# Shaping a minibinder for a bacterial anti-sigma factor antagonist

The target is a bacterial anti-sigma factor antagonist.

Target sequence: MEITCQQVSDVTLIKVQGRIDHRTATDFGNALKPHLNQCKAGEYKKFIIDLGGVDFMTSAGLRVLMTAAKACDKQKGEVAVAALRPGIKEIFRISRFDLVFRVFSTVKSALENLSPDAAANYKEV

Starting binder sequence: SSEREELVRILQRLLESGNEDEFEAFLRFVVRRSEFALLLVGRILIEFFDGTHDPRFRRRIKRFMFIWLDVFLEVIERIERRRRR

Structure prediction before any mutation:
Amino acid sequence: MEITCQQVSDVTLIKVQGRIDHRTATDFGNALKPHLNQCKAGEYKKFIIDLGGVDFMTSAGLRVLMTAAKACDKQKGEVAVAALRPGIKEIFRISRFDLVFRVFSTVKSALENLSPDAAANYKEV
Amino acid sequence: SSEREELVRILQRLLESGNEDEFEAFLRFVVRRSEFALLLVGRILIEFFDGTHDPRFRRRIKRFMFIWLDVFLEVIERIERRRRR
């Protein structure tokens, strides 16, 4: 499992690649935690978790995502997920994770919704 | 249906009180009786969330949704453990 992060204007874009299961969930949670703590500065933070590179996720991964959403909600931040593969998208649909995450088909559409300025400056690689 | 109407009435009362522990206890009772009823509770909470513009009420519904997801994930975790065995 690989995680990369980039800042696009006022949006933190977190890209995840590989499988998220009971063996990798702790590393996934630890990687998200520093970015979630930035909301404590009293400024709203905008996060996009790009899951386009994730081909497998267990309930351990879903629990990490739920913990992230809870932390962001308590600090009045905004968090979205983007680019879900069909299998993961079905898990989100059944579990109704769209209740606590905003779900977008692409990173660009998530950026357009959360921060038009970030979307204008974003170059897909 | 009378089951849906009863659930709506119960959920309205719980949301008015904001008692999260009581809501969790209610969900655990529901799960033991019917997984379908658990899904219906989730759907009704979404309808309440979409049907209000009051930020305080929306935040309370969202807190209930986090509790609902905790219980739902426990169900999924149990299913996953069975499949590994």
């Amino acid at each position: 499992m690989e995680i990369t992060c980039q800042q696009v204007s006022d949006v933190t874009l977190i890209k995840v690649q590989g499988r998220i299961d009971h063996r990798t969930a702790t590393d996934f949670g630890n990687a998200l935690k520093p970015h979630l703590n930035q909301c404590k500065a009293g400024e709203y933070k905008k996060f996009i978790i790009d899951l386009g590179g994730v081909d497998f996720m267990t309930s351990a991964g879903l629990r990490v995502l739920m913990t992230a959403a809870k932390a962001c909600d308590k600090q009045k931040g905004e968090v979205a997920v983007a680019a879900l593969r069909p299998g993961i998208k079905e898990i989100f649909r059944i579990s109704r994770f769209d209740l606590v995450f905003r779900v977008f088909s692409t990173v660009k559409s998530a950026l357009e919704n959360l921060s038009p300025d970030a979307a204008a400056n974003y170059k897909e690689v | 249906s009378s089951e849906r109407e009863e659930l709506v009435r119960i959920l309205q009362r719980l949301l008015e009180s904001g008692n999260e522990d009581e809501f969790e206890a209610f969900l655990r009772f529901v799960v033991r009786r019917s997984e379908f009823a658990l899904l219906l509770v989730g759907r009704i909470l979404i309808e309440f969330f979409d049907g209000t513009h009051d930020p305080r009420f929306r935040r309370r519904i969202k807190r209930f949704m986090f509790i609902w997801l905790d219980v739902f994930l426990e169900v999924i975790e149990r299913i996953e453990r069975r499949r590994r065995r």

Every structure and binding outcome here is a prediction from a modeled interface, not a measurement.

## Helix 4 and the binder's tail

What does F72N, in the binder's helix 4, do to the starting design?

Prediction: The mutant is expected to be a stronger binder. F72 rests against target S95, whereas N72 forms a hydrogen bond to that residue's backbone, so a small amide may suit this spot better than a bulky ring. Binder W68, L69 and I76 gain contacts with target L99, M66 and S95, respectively, while binder I46 loses target R96. This mutant becomes the parent, the design on which further substitutions are made.

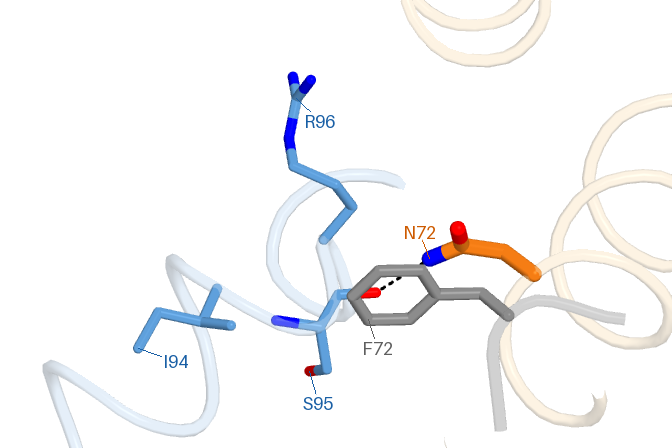
F72N beside target I94, S95 and R96, with the old side chain gray, the new one orange and target residues blue. Throughout, dashed lines are the polar contacts of just the one model drawn; only those that persist from model to model count as bonds in the text.

How does the parent respond to L69F with E80P?

Prediction: Computed binding goes down sharply. Binder F69 keeps target M66 and F97 but trades V100 for S95. Binder P80 loses the hydrogen bonds to target S59, although binder E77 picks one up, and binder D70 loses its salt bridge to target R63. Proline may also distort the helix, but the two effects cannot be separated.

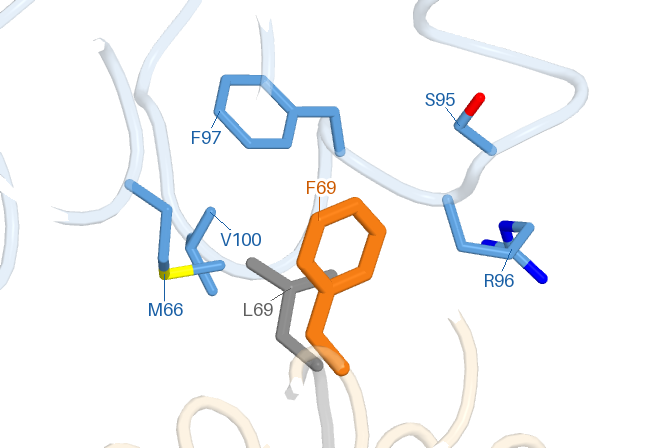
L69F among target M66, S95, R96, F97 and V100.

What about R84H, near the binder's C terminus?

Prediction: The substitution is predicted to be harmless, with no clear gain, so the parent stays. Binder R84 only grazes target H22 and histidine finds no lasting partner, suggesting that this position contributes little.

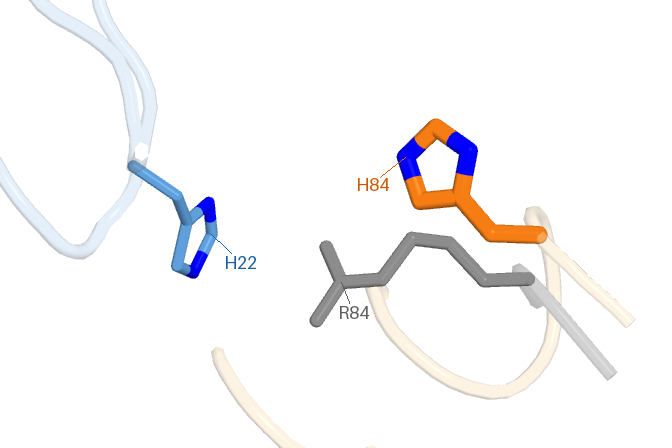
R84H with target H22.

What follows from combining L39T in helix 3 with D70N and L73R in helix 4?

Prediction: This mutant is expected to be a much weaker binder. It cannot be placed reliably on the target, so only the parent's contacts offer clues. There, binder L39 brushes target R96, binder D70 forms salt bridges with target R63 and K70, and binder L73 lies against target L62 and R63. Removing a negative charge and adding a positive one plausibly clashes with this basic patch.

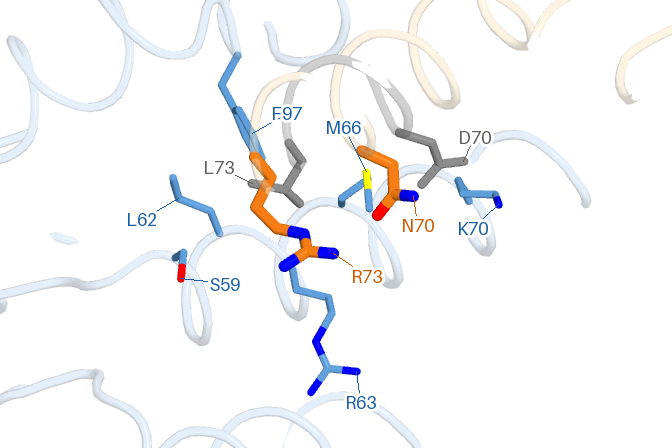
L73R and D70N with target S59, L62, R63, M66, K70 and F97.

Do two aromatic substitutions, L39F and R84Y, change the picture?

Prediction: Computed binding is about level, and the parent is retained. Binder position 39 gives up its faint contact with target R96, while position 84 shifts from skimming target H22 to skimming F56. Neither ring appears to find a surface to bury.

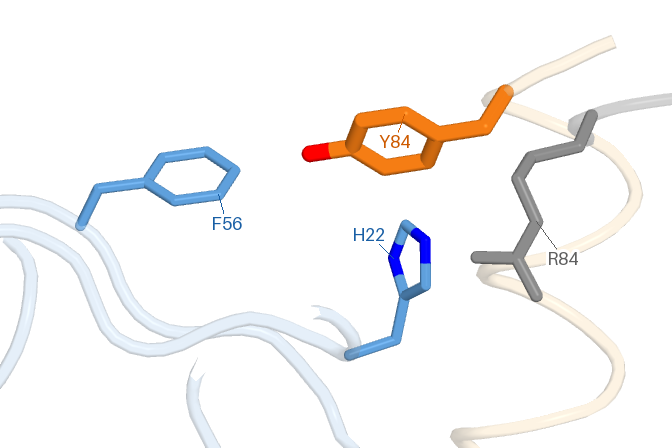
R84Y near target H22 and F56.

What happens when E80R reverses a charge on helix 4?

Prediction: Predicted affinity is lower. Binder E80 hydrogen-bonds to both the backbone and side chain of target S59, whereas R80 holds no stable contact. A carboxylate accepts hydrogen bonds and arginine mainly donates them, which may explain the mismatch. A new salt bridge from binder R59 to target D73 and a hydrogen bond from binder E77 to target S59 apparently fail to compensate.

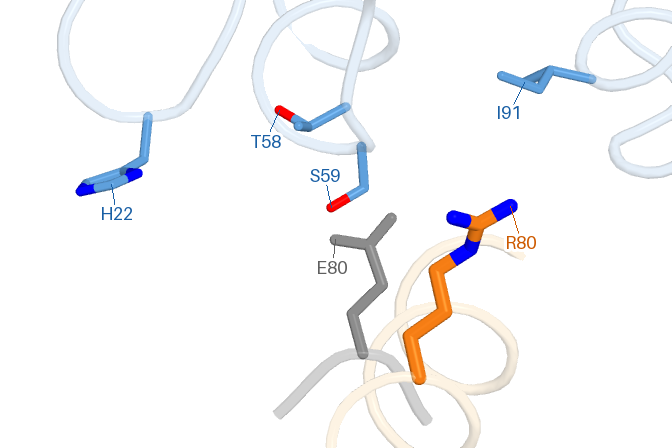
E80R with target H22, T58, S59 and I91.

## Around target R96 and S59

How do I46V in helix 3 and W68Y in helix 4 fare together?

Prediction: The pair is expected to enhance affinity, and both substitutions join F72N in the parent. Binder I46 sits against target L99, while the shorter valine only just reaches R96 and L99. Binder Y68 keeps tryptophan's contacts with those two residues, and binder L73 gains target S59. Smaller side chains may let the helices settle differently, but the contacts do not clearly explain the gain.

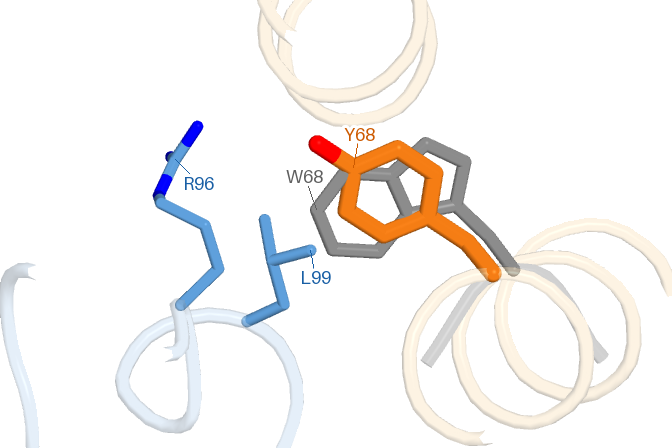
W68Y beside target R96 and L99.

What is the effect of L73Q with E80T?

Prediction: Predicted affinity is far lower. Binder Q73 still meets target L62 and R63 but loses S59, and it puts a polar amide beside a hydrophobic side chain. Binder T80, probably too short, loses glutamate's contact with target T58 and its hydrogen bonds to S59. A new contact between binder I76 and target I94 seems to be little compensation.

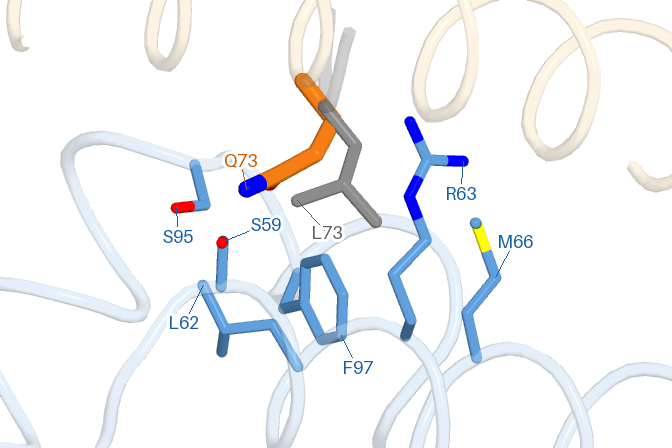
L73Q among target S59, L62, R63, M66, S95 and F97.

Where does G42E, in helix 3, lead when paired with E80H?

Prediction: The combination is predicted to be very harmful. Binder G42 scarcely meets target R96 and L99, while E42 forms a salt bridge with R96. However, binder H80 lets go of target T58 and S59. Binder Y68 also loses target R96, L69 loses target F97, and D70 loses its salt bridge to target R63. These losses seem to outweigh the new charge pair.

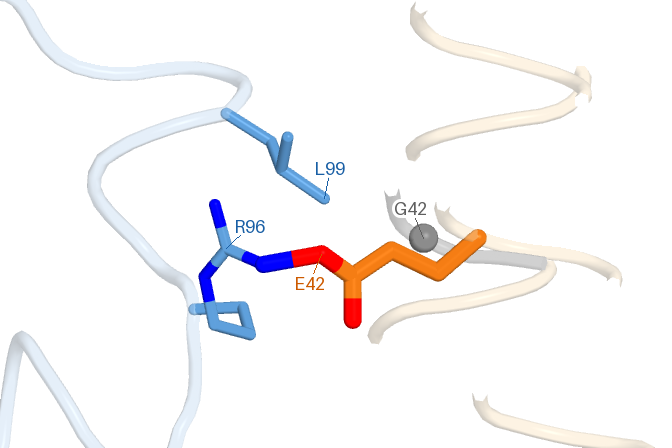
G42E with target R96 and L99.

What does L39D do on its own?

Prediction: Predicted affinity is essentially unchanged, and the substitution is not kept. Binder D39 turns a glancing contact with target R96 into a salt bridge, and binder L69 gains target L99. The attraction may only repay the cost of drawing the charges away from water.

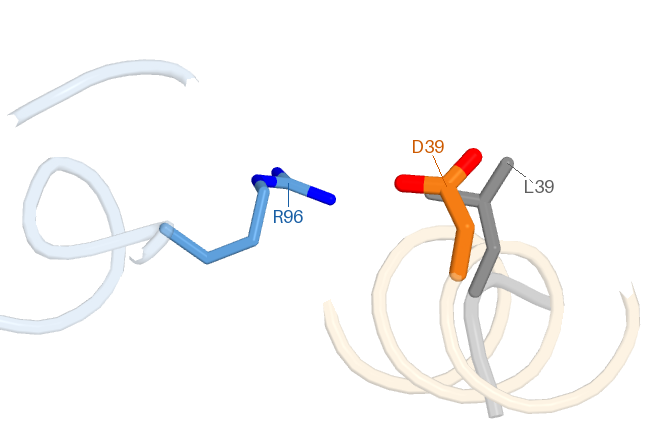
L39D beside target R96.

## The target helix from L62 to D73

How does K62M, in the binder's helix 4, compare with the parent?

Prediction: Computed binding goes down. Lysine and methionine both lie against target V100, so that contact does not explain the drop. Binder K62 pairs with target D73 in the starting design, and its charge may still offer some attraction in this parent.

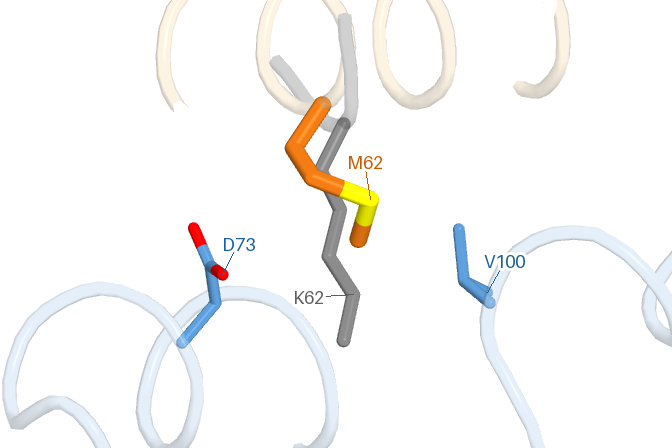
K62M with target D73 and V100.

What comes of making F66G, L73M and E77Q at once?

Prediction: They are expected to reduce affinity greatly, and the model finds no trustworthy bound arrangement. In the parent, binder F66 covers target A69, K70, D73 and V100, binder L73 meets target S59, L62 and R63, and binder E77 forms a salt bridge with R63. Glycine removes the ring and may loosen the helix, methionine changes the fit, and glutamine removes the charge. Any of these could contribute.

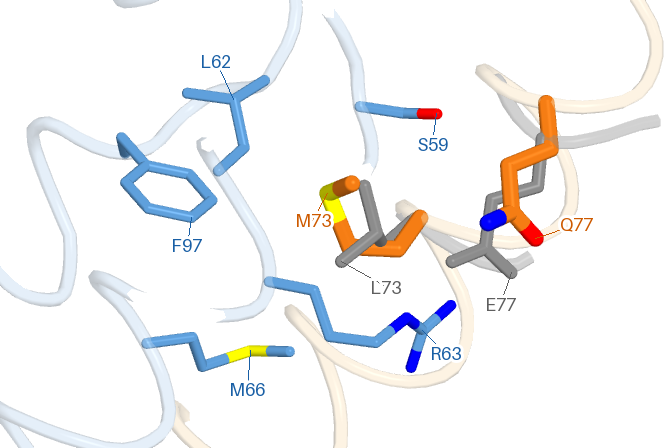
L73M and E77Q with target S59, L62, R63, M66 and F97.

And if the substitutions are K62T, F66Y and I76H?

Prediction: A much weaker binder is expected, with a placement too uncertain to interpret. In the parent, binder K62 touches target V100, F66 occupies the patch around target A69, and I76 leans on target S95. The lost charge, the added hydroxyl or the more polar histidine might each disturb the fit.

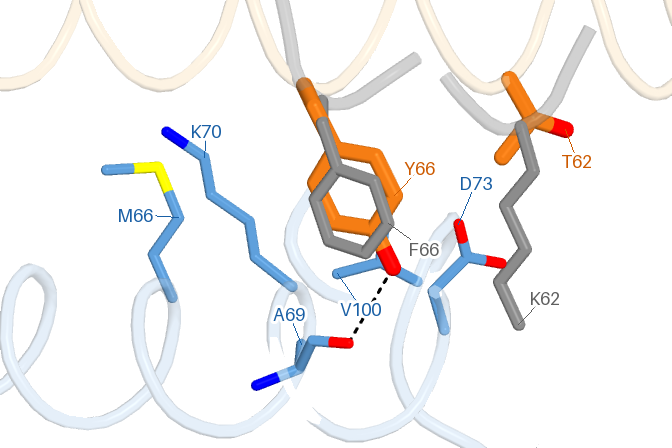
F66Y and K62T with target M66, A69, K70, D73 and V100.

How does a mutant carrying F66L, E77D and E80F behave?

Prediction: Computed binding falls steeply. Binder L66 keeps the ring's partners, and binder D77 keeps the salt bridge to target R63 while adding a hydrogen bond to S59. Binder F80, however, loses target T58 and S59, and binder L73 also slips off S59. This echoes the other E80 replacements, though the smaller side chains at 66 and 77 may share responsibility.

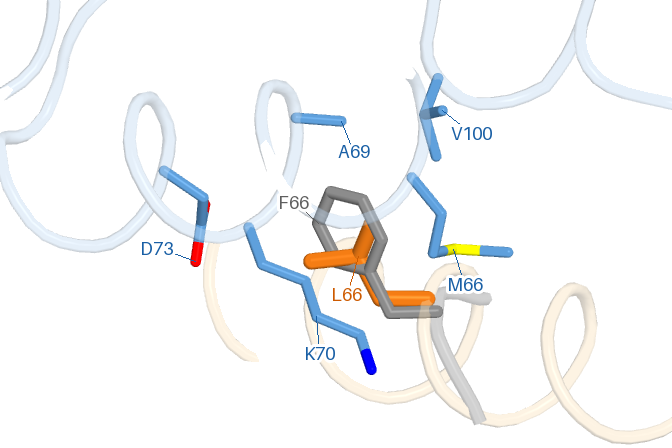
F66L among target M66, A69, K70, D73 and V100.

What results from K62M, F66W and D70E together?

Prediction: Computed binding goes up, and all three pass into the parent. Binder W66 keeps phenylalanine's contacts, adds target M66 and hydrogen-bonds to target D73, as its larger ring and indole NH allow. Binder E70 keeps the salt bridge to target R63 but not K70, and binder M62 only brushes target D73 and V100.

Elsewhere, binder L39, M65 and L69 gain target R96, V100 and F101, respectively, while binder Y68 loses target L99 and N72 loses its hydrogen bond to target S95. Since K62M alone is predicted to be harmful, the benefit probably involves F66W, D70E or their interplay.

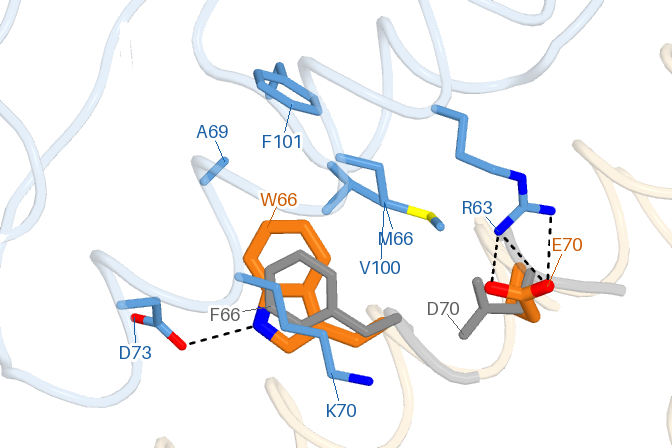
F66W and D70E with target R63, M66, A69, K70, D73, V100 and F101.

What does this parent make of L39D with L73I?

Prediction: The pair is predicted to be roughly neutral and is not carried forward. Binder D39 again forms a salt bridge with target R96, though binder L69 loses that residue. Binder I73 retains target L62, R63, M66 and F97, and binder I76 takes over its contact with target S59. A similar hydrophobic side chain seems acceptable at 73.

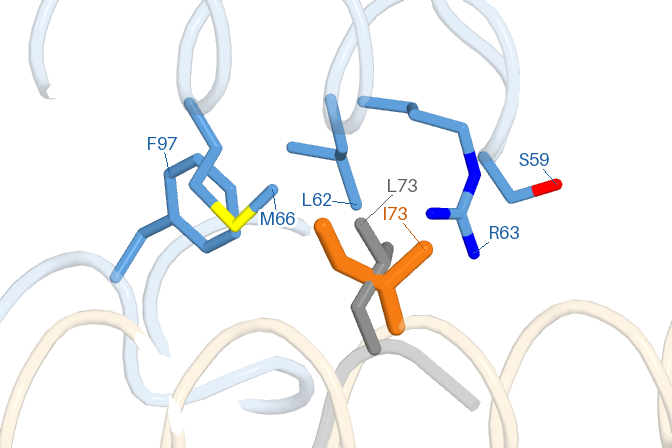
L73I among target S59, L62, R63, M66 and F97.

How do V41I, W66F and Y68L affect the design?

Prediction: Predicted affinity is much lower, so the parent stands. Binder position 41 has no persistent target contact with either side chain. Binder F66 gives up target M66 and the hydrogen bond to D73, while binder L68 leaves target R96 and merely grazes L99. Binder V46, M65 and L69 lose contacts too. Both larger rings may matter, but an effect of V41I within the binder cannot be excluded.

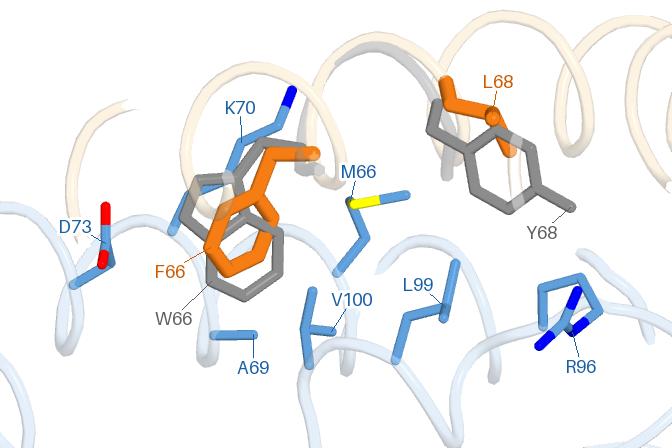
W66F and Y68L with target M66, A69, K70, D73, R96, L99 and V100.

## The whole interface

The best design carries I46V, K62M, F66W, W68Y, D70E and F72N. Its interface is modeled with confidence, and its predicted affinity is far higher than that of the starting design.

Final binder sequence: SSEREELVRILQRLLESGNEDEFEAFLRFVVRRSEFALLLVGRILVEFFDGTHDPRFRRRIMRFMWIYLEVNLEVIERIERRRRR

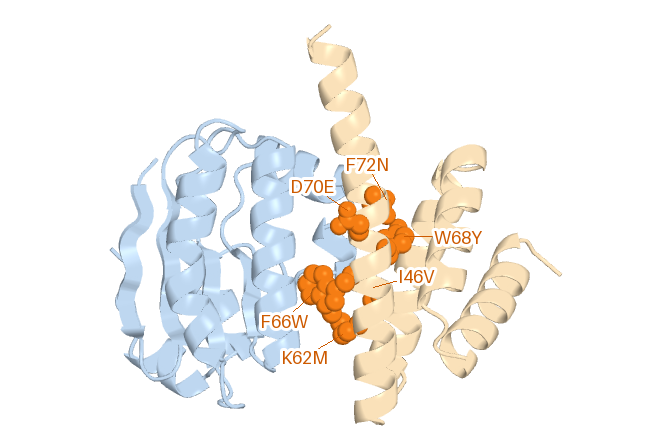
The final complex, with the target pale blue, the binder pale orange and side chains that differ from the start as orange spheres.

The predictions favor a binder whose helix 4 presents a hydrophobic face lined with acids. Binder W66 spans target M66, A69, K70 and V100 and hydrogen-bonds to target D73. Binder L69 reaches target F97, V100 and F101, and leucine or isoleucine at binder position 73 covers target L62, M66 and F97. Binder E70 and E77 pair with target R63, while binder E80 hydrogen-bonds to target S59. Every mutant that replaces E80 has lower predicted affinity, although only E80R tests that position alone.

Near target S95, R96 and L99, the predictions prefer asparagine to phenylalanine at binder position 72 and favor V46 and Y68 as a pair. Binder M65 and I76 add nonpolar contacts with target V100 and S95. Binder positions 39 and 84 appear tolerant, and an added salt bridge to target R96 brings no computed gain. Binder M62 is inherited from a favorable combination and is disfavored alone.

The predictions argue against replacing binder E80 and, on evidence from combined substitutions only, against polar side chains at 73, neutral amides at 70 or 77, and loss of the aromatic rings at 66 or 68.